Biochemist: What is the target, and where does the binder sit?

Structural biologist: It is a HEPN domain-containing protein from a Chloroflexota bacterium, possibly just one domain of it. A helical minibinder of 66 residues lies against its helices and adjoining loops. All structures and outcomes here are computed, with the interface assessed in predicted models, and nothing is measured.

Biochemist: The target sequence is: MEGHRLQIQEELLLAKQSRIEGNEGRARVCARRAAGAAAQGYFQKVGYGDHTGNTLESLATLKSELDLPERVLRAIEFLLQRVDLDHNLPCDVDLIDEAAIVIQYLENGLKDQLSPDS

The starting binder is: SYNIEDVYYAGGEILSENSNSTIKDLEWFLELIESEKPKVKSKKEKEEFDKYFEIAKKRLEKLKAQ

Structure prediction before any mutation:
Amino acid sequence: MEGHRLQIQEELLLAKQSRIEGNEGRARVCARRAAGAAAQGYFQKVGYGDHTGNTLESLATLKSELDLPERVLRAIEFLLQRVDLDHNLPCDVDLIDEAAIVIQYLENGLKDQLSPDS
Amino acid sequence: SYNIEDVYYAGGEILSENSNSTIKDLEWFLELIESEKPKVKSKKEKEEFDKYFEIAKKRLEKLKAQ
């Protein structure tokens, strides 16, 4: 868990720094990787073992394995959306904010997981 | 390290007609494409990477000429 926490923090820092430097494309890539690292850490903690999947696989698994609130599901969908010249994200989507939503939900979910009968 | 899908995520942001991409954005993106292109096996995806590369390169040349 500590290793994934450091990776999450590092990717979020790179995302914010890339944005400050005017590299929004890199910011989006780093934000997605931060959320993916959080997903990998969540699955490792709850017992999926050592998973070697990439960030897309980890985020997709969250959608299939958890009953997610609509806002969190939408955030994951934006992070998973393949974007090309014909398919863009909505103009008001900030992937750093969307990644933060997913990361916060997973961290809170781990607290709830440790107390399942509460 | 990056992967192939990172090219698509970055490309949508950097190459949109409404973007204010900088020289830094375009140089980084061209490097990303070159690093990931050897991993692409599909002919369609290789052609799409080449399309992204040419668009980014033309925009970079325009910006540097200003």

Each trial is compared with the best design so far, the template. Does Y to F at position 9 weaken predicted binding?

Structural biologist: No, it is about unchanged, so the template stays. In the binder's first helix, Y9 hydrogen-bonds to the backbone of target L79. F9 gives up L79 but reaches R28, V29 and L95, perhaps an even trade.

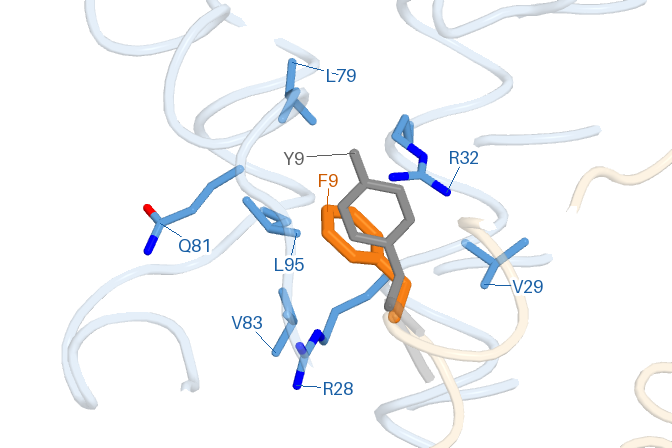
Y to F at position 9 near target R28, V29, R32 and L79, with the old side chain gray, the new orange and target residues blue. The close-ups each come from a single predicted structure, whose polar contacts are dashed; the text follows the consensus of the predictions, so the two can differ.

Biochemist: Y to E at position 52: good idea or bad?

Structural biologist: Bad; predicted binding drops. Y52, in the third helix, rests against target L85 and hydrogen-bonds to its backbone. The variant cannot be placed reliably; a charged carboxylate probably suits that leucine poorly.

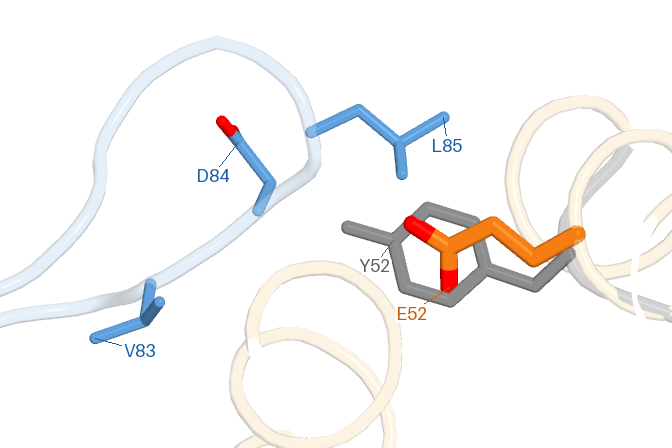
Y to E at position 52, laid onto the earlier pose, near target V83, D84 and L85.

Biochemist: How does D to Q at position 25 rank?

Structural biologist: Level with the template in the predictions. Either side chain reaches from the second helix to target N23, so the negative charge seems dispensable here.

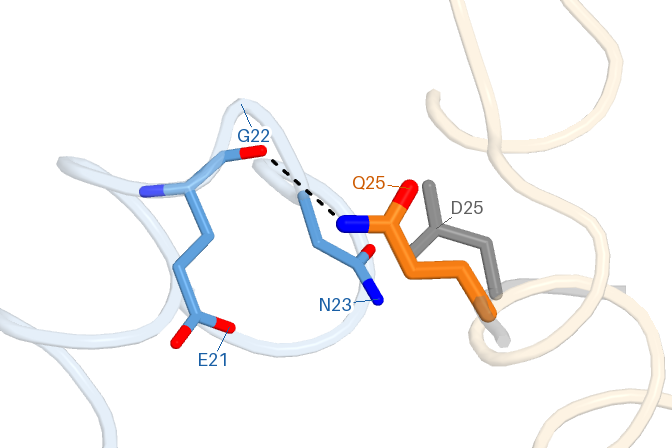
D to Q at position 25 near target E21, G22 and N23, with the old binder laid onto the new pose.

Biochemist: Does E to Y at position 13 hurt or help?

Structural biologist: It helps predicted binding and becomes the template. This first-helix position loses its salt bridge to target R28, but the ring lies against R28 and E24. It may favor their aliphatic stems while removing repulsion from E24. Binder Y9 also gains target L89, and binder W28 gains V29.

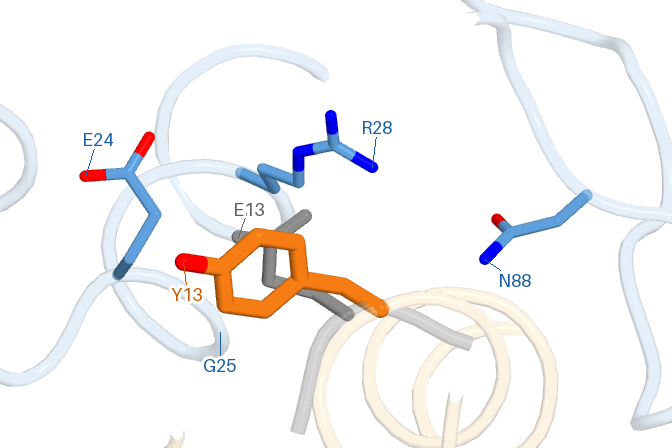
E to Y at position 13 near target E24, G25 and R28.

Biochemist: Would K to V at position 51 be a step backward?

Structural biologist: Yes, predicted binding worsens, and the pose becomes uncertain. K51, in the third helix, leans on target L85, which valine may be too short to reach.

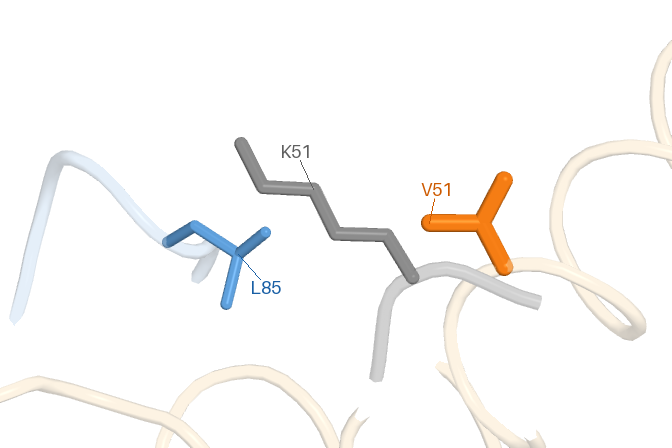
K to V at position 51 beside target L85.

Biochemist: Do A to L at position 10 and K to P at position 51 together make a weaker binder?

Structural biologist: Yes, far weaker in the predictions, with no dependable pose. A10, in the first helix, grazes target G25 and V29. Leucine could crowd them and proline could disrupt the third helix, but we cannot apportion blame.

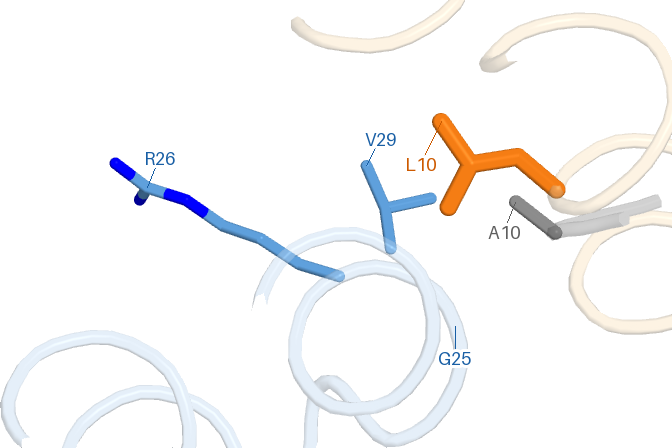
A to L at position 10 near target G25, R26 and V29.

Biochemist: Is K to I at position 51 a good idea?

Structural biologist: No, predicted binding falls. I51 loses target L85, while binder E5 and Y9 lose hydrogen bonds to R32 and F78, respectively. Like valine, isoleucine branches near the backbone and may lack lysine's reach and helical preference.

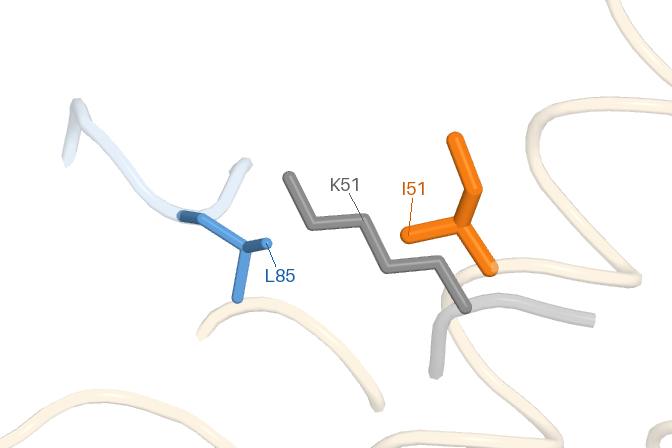
K to I at position 51 beside target L85.

Biochemist: Where does Y to H at position 9 rank?

Structural biologist: Below the template in predicted binding. Y9 now spans target R28, R32, L79, V83, L89 and L95 and hydrogen-bonds to the F78 backbone. Histidine keeps only R32 and L89, probably being too small and polar for this pocket. Binder D6 also loses its salt bridge to R33.

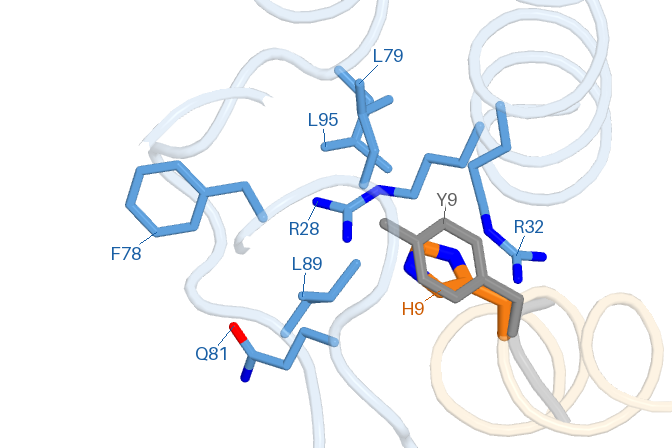
Y to H at position 9 near target R28, R32, L89 and L95.

Biochemist: Do S to T at position 1 and N to R at position 3 hurt or help?

Structural biologist: Together they hurt predicted binding and leave the pose in doubt. In the binder's opening loop, S1 makes a backbone hydrogen bond to target R33, and N3 brushes N54 and L56. Arginine might be repelled by this arginine-rich site, but neither substitution is isolated.

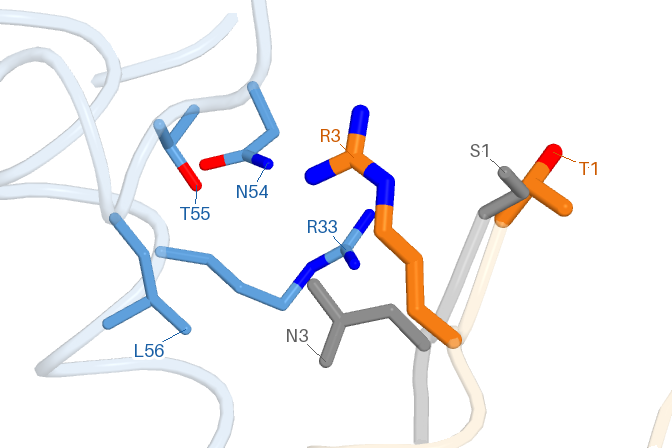
S to T at position 1 and N to R at position 3 near target R33, N54 and L56.

Biochemist: On the current template, would Y to F at position 9 be a step backward?

Structural biologist: No, a predicted step forward, and it is kept. F9 gives up target L79, V83 and the F78 hydrogen bond, gains V29, and retains R28, R32, L89 and L95. This swap is neutral in the starting design, so Y13 apparently changes what the pocket prefers.

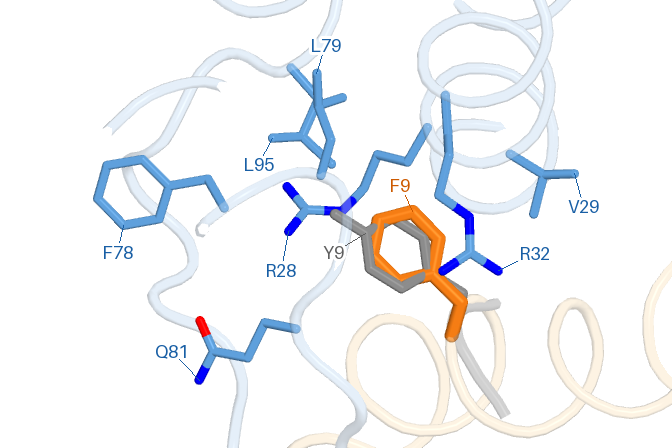
Y to F at position 9 near target R28, V29, R32 and L95.

Biochemist: Does K to P at position 24 weaken binding?

Structural biologist: Yes, greatly, in the model. Both residues only skim target E21 and N23, but binder D6 loses a salt bridge to R32. Proline may distort the second helix and shift the binder.

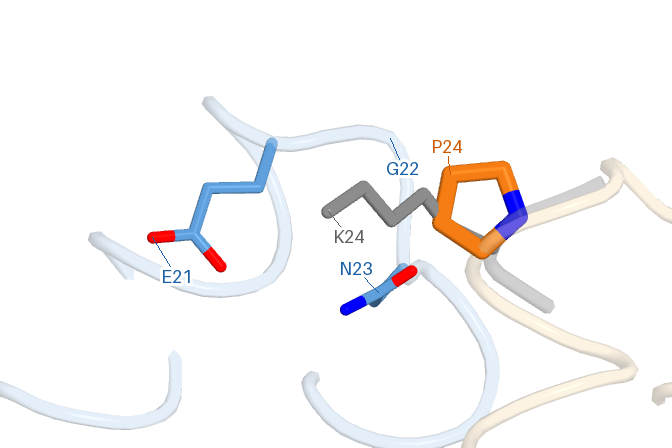
K to P at position 24 near target E21, G22 and N23.

Biochemist: E to P at position 17: good idea or bad?

Structural biologist: Good; predicted affinity rises, and it joins the template. E17, in a loop, has no lasting target contact, whereas P17 brushes L85, H87 and N88. Binder Y13 gains L89, although D6 loses its R32 salt bridge. Proline may settle the loop into a useful shape.

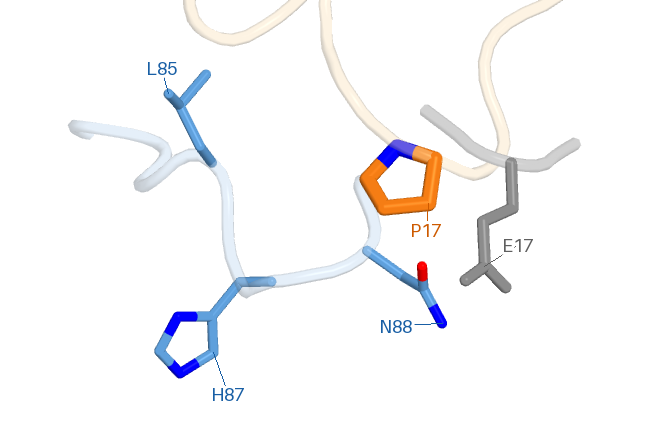
E to P at position 17 near target L85, H87 and N88.

Biochemist: How should G to A at position 11 be ranked?

Structural biologist: Level in the predictions, so it is not adopted. Either residue, in the first helix, only grazes target L85. Binder Y13 trades E24 and G25 for V83 and L95, with no evident net benefit.

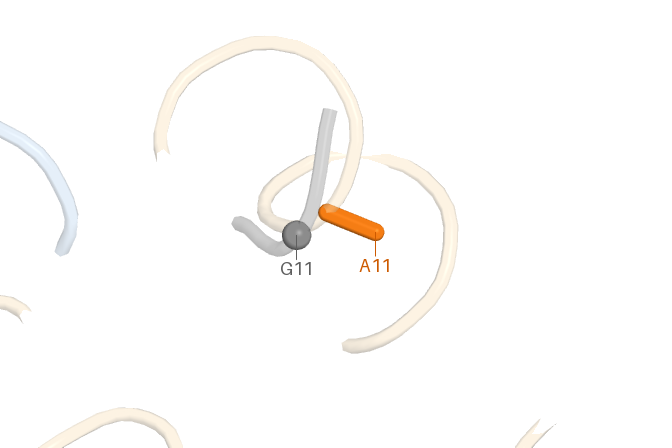
G to A at position 11, with no target residue close enough to draw.

Biochemist: Does W to Y at position 28 hurt or help?

Structural biologist: It hurts predicted binding. From the second helix, W28 covers target N23, G25, R26 and V29. Tyrosine loses G25 and V29, and binder Y2 loses R26 and V29. The broader indole probably fills this surface better.

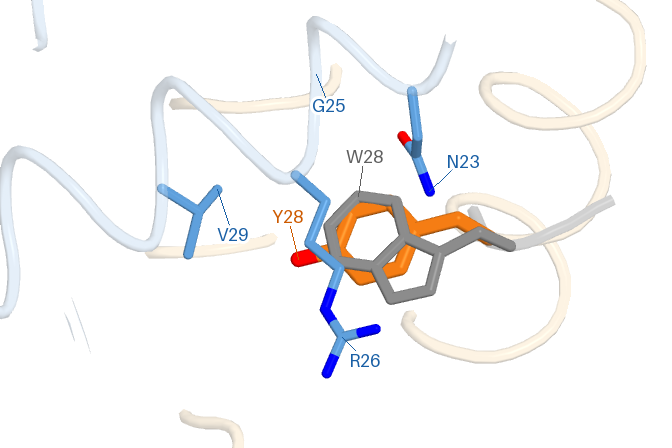
W to Y at position 28 near target N23, G25, R26 and V29.

Biochemist: Would G to A at position 11 with F to L at position 29 be a step backward?

Structural biologist: No, a predicted advance, and both are kept. A11 still grazes target L85, while second-helix position 29 has no stable target contact either way. A11 alone is neutral, pointing to L29 or the combination, but the contacts do not explain the gain.

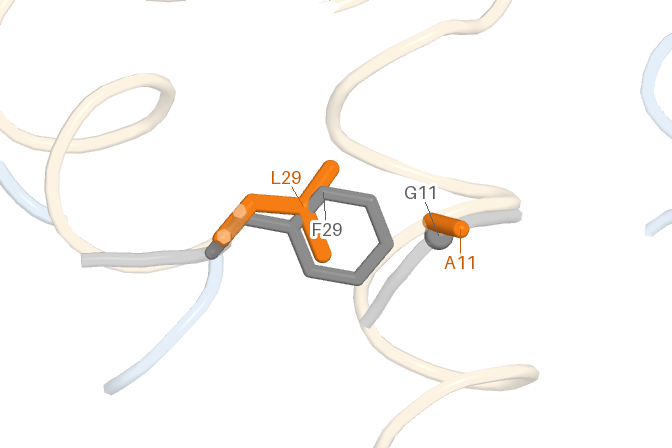
G to A at position 11 and F to L at position 29, with no target residue close enough to draw.

Biochemist: Does D to H at position 25 make a weaker binder?

Structural biologist: Yes, predicted binding is much weaker, with no trustworthy pose. D25 now sits against target N23 and hydrogen-bonds to the backbone of E24 and G25. Given the earlier tolerance of glutamine, histidine's rigid ring may matter more than the lost charge.

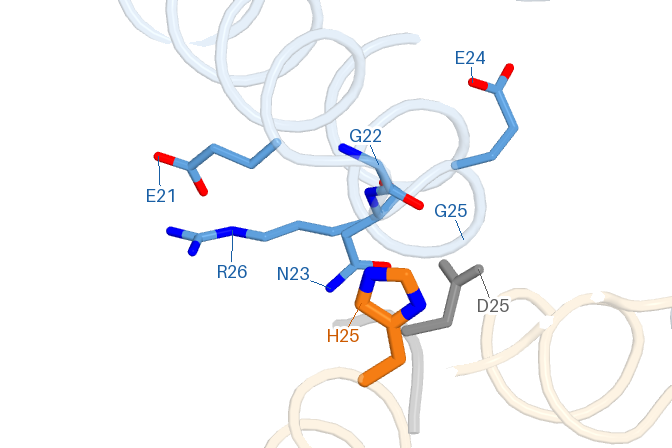
D to H at position 25 near target N23, E24 and G25.

Biochemist: Is P to Y at position 17 a good idea or a bad one?

Structural biologist: Neither; predicted binding holds steady, and P17 stays. Both lightly touch target L85 and H87. Since tyrosine does as well, the earlier gain may owe more to removing glutamate than to proline's rigidity.

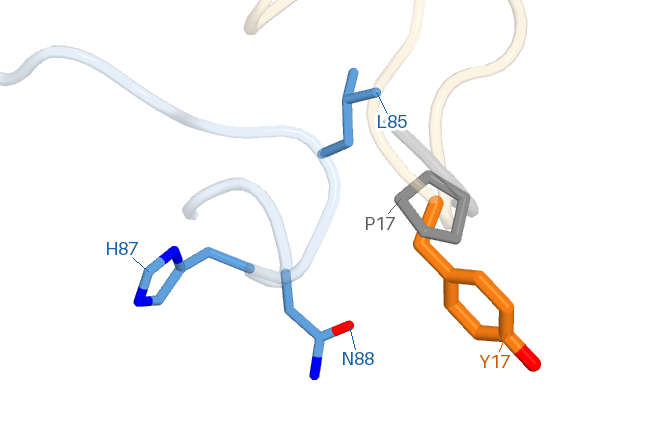
P to Y at position 17 near target L85, H87 and N88.

Biochemist: Where does I to F at position 55 rank?

Structural biologist: Alongside the template in the predictions, so I55 stays. From the third helix it just reaches target L85; phenylalanine loses that touch, which seems to matter little.

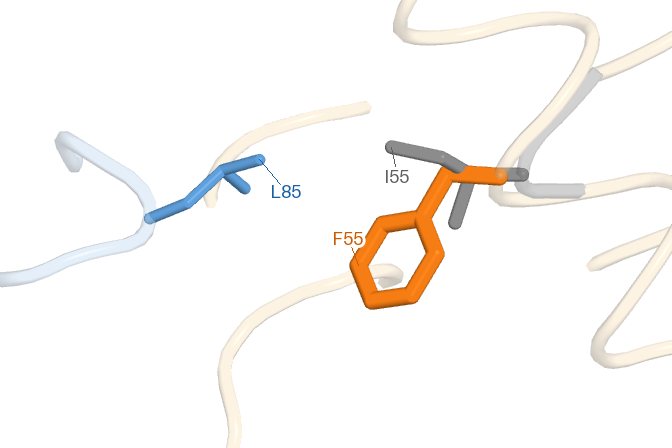
I to F at position 55 near target L85.

Biochemist: Does A to K at position 11 hurt or help?

Structural biologist: Neither, as predicted, and A11 stays. Lysine loses the faint contact with target L85, and binder E5 loses its backbone hydrogen bond to R32, at no apparent cost.

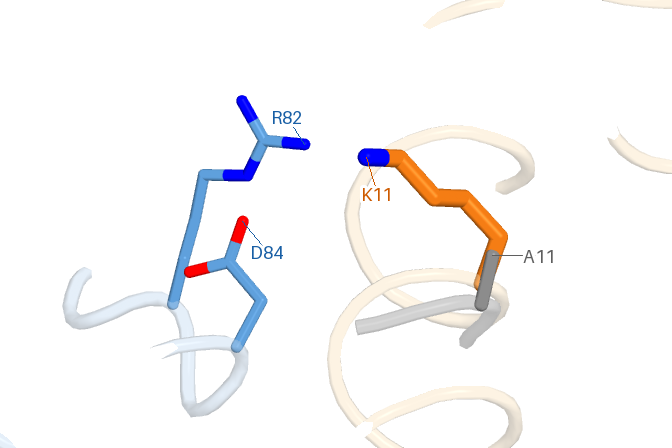
A to K at position 11 near target R82 and D84.

Biochemist: Which design comes out best overall?

Structural biologist: The one carrying F9, A11, Y13, P17 and L29, predicted to bind far better than the start, with a confidently modelled interface: SYNIEDVYFAAGYILSPNSNSTIKDLEWLLELIESEKPKVKSKKEKEEFDKYFEIAKKRLEKLKAQ

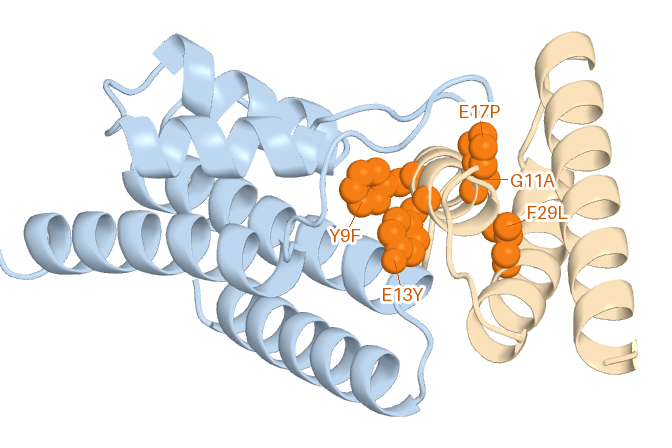
The final complex, with the target pale blue, the binder pale orange and side chains that differ from the start as orange spheres.

Biochemist: So what does this target want from a binder?

Structural biologist: The predictions favor aromatic rings over its arginine stems and hydrophobic patches: binder F9 against target R28, V29, R32 and L95, Y13 against E24, G25, R28 and L89, and the broad W28 across N23, G25, R26 and V29. Binder D25 supplies an oxygen-bearing side chain for the backbone at E24 and G25, D6 pairs with R33, Y2 hydrogen-bonds to R26, and L15 and Y52 cover L85.

They also favor keeping K51 and an uncharged residue at 17, while 11 and 55 tolerate the substitutions tried. They argue against histidine at 9 or 25, tyrosine at 28, glutamate at 52, valine or isoleucine at 51, and proline at 24 in the second helix.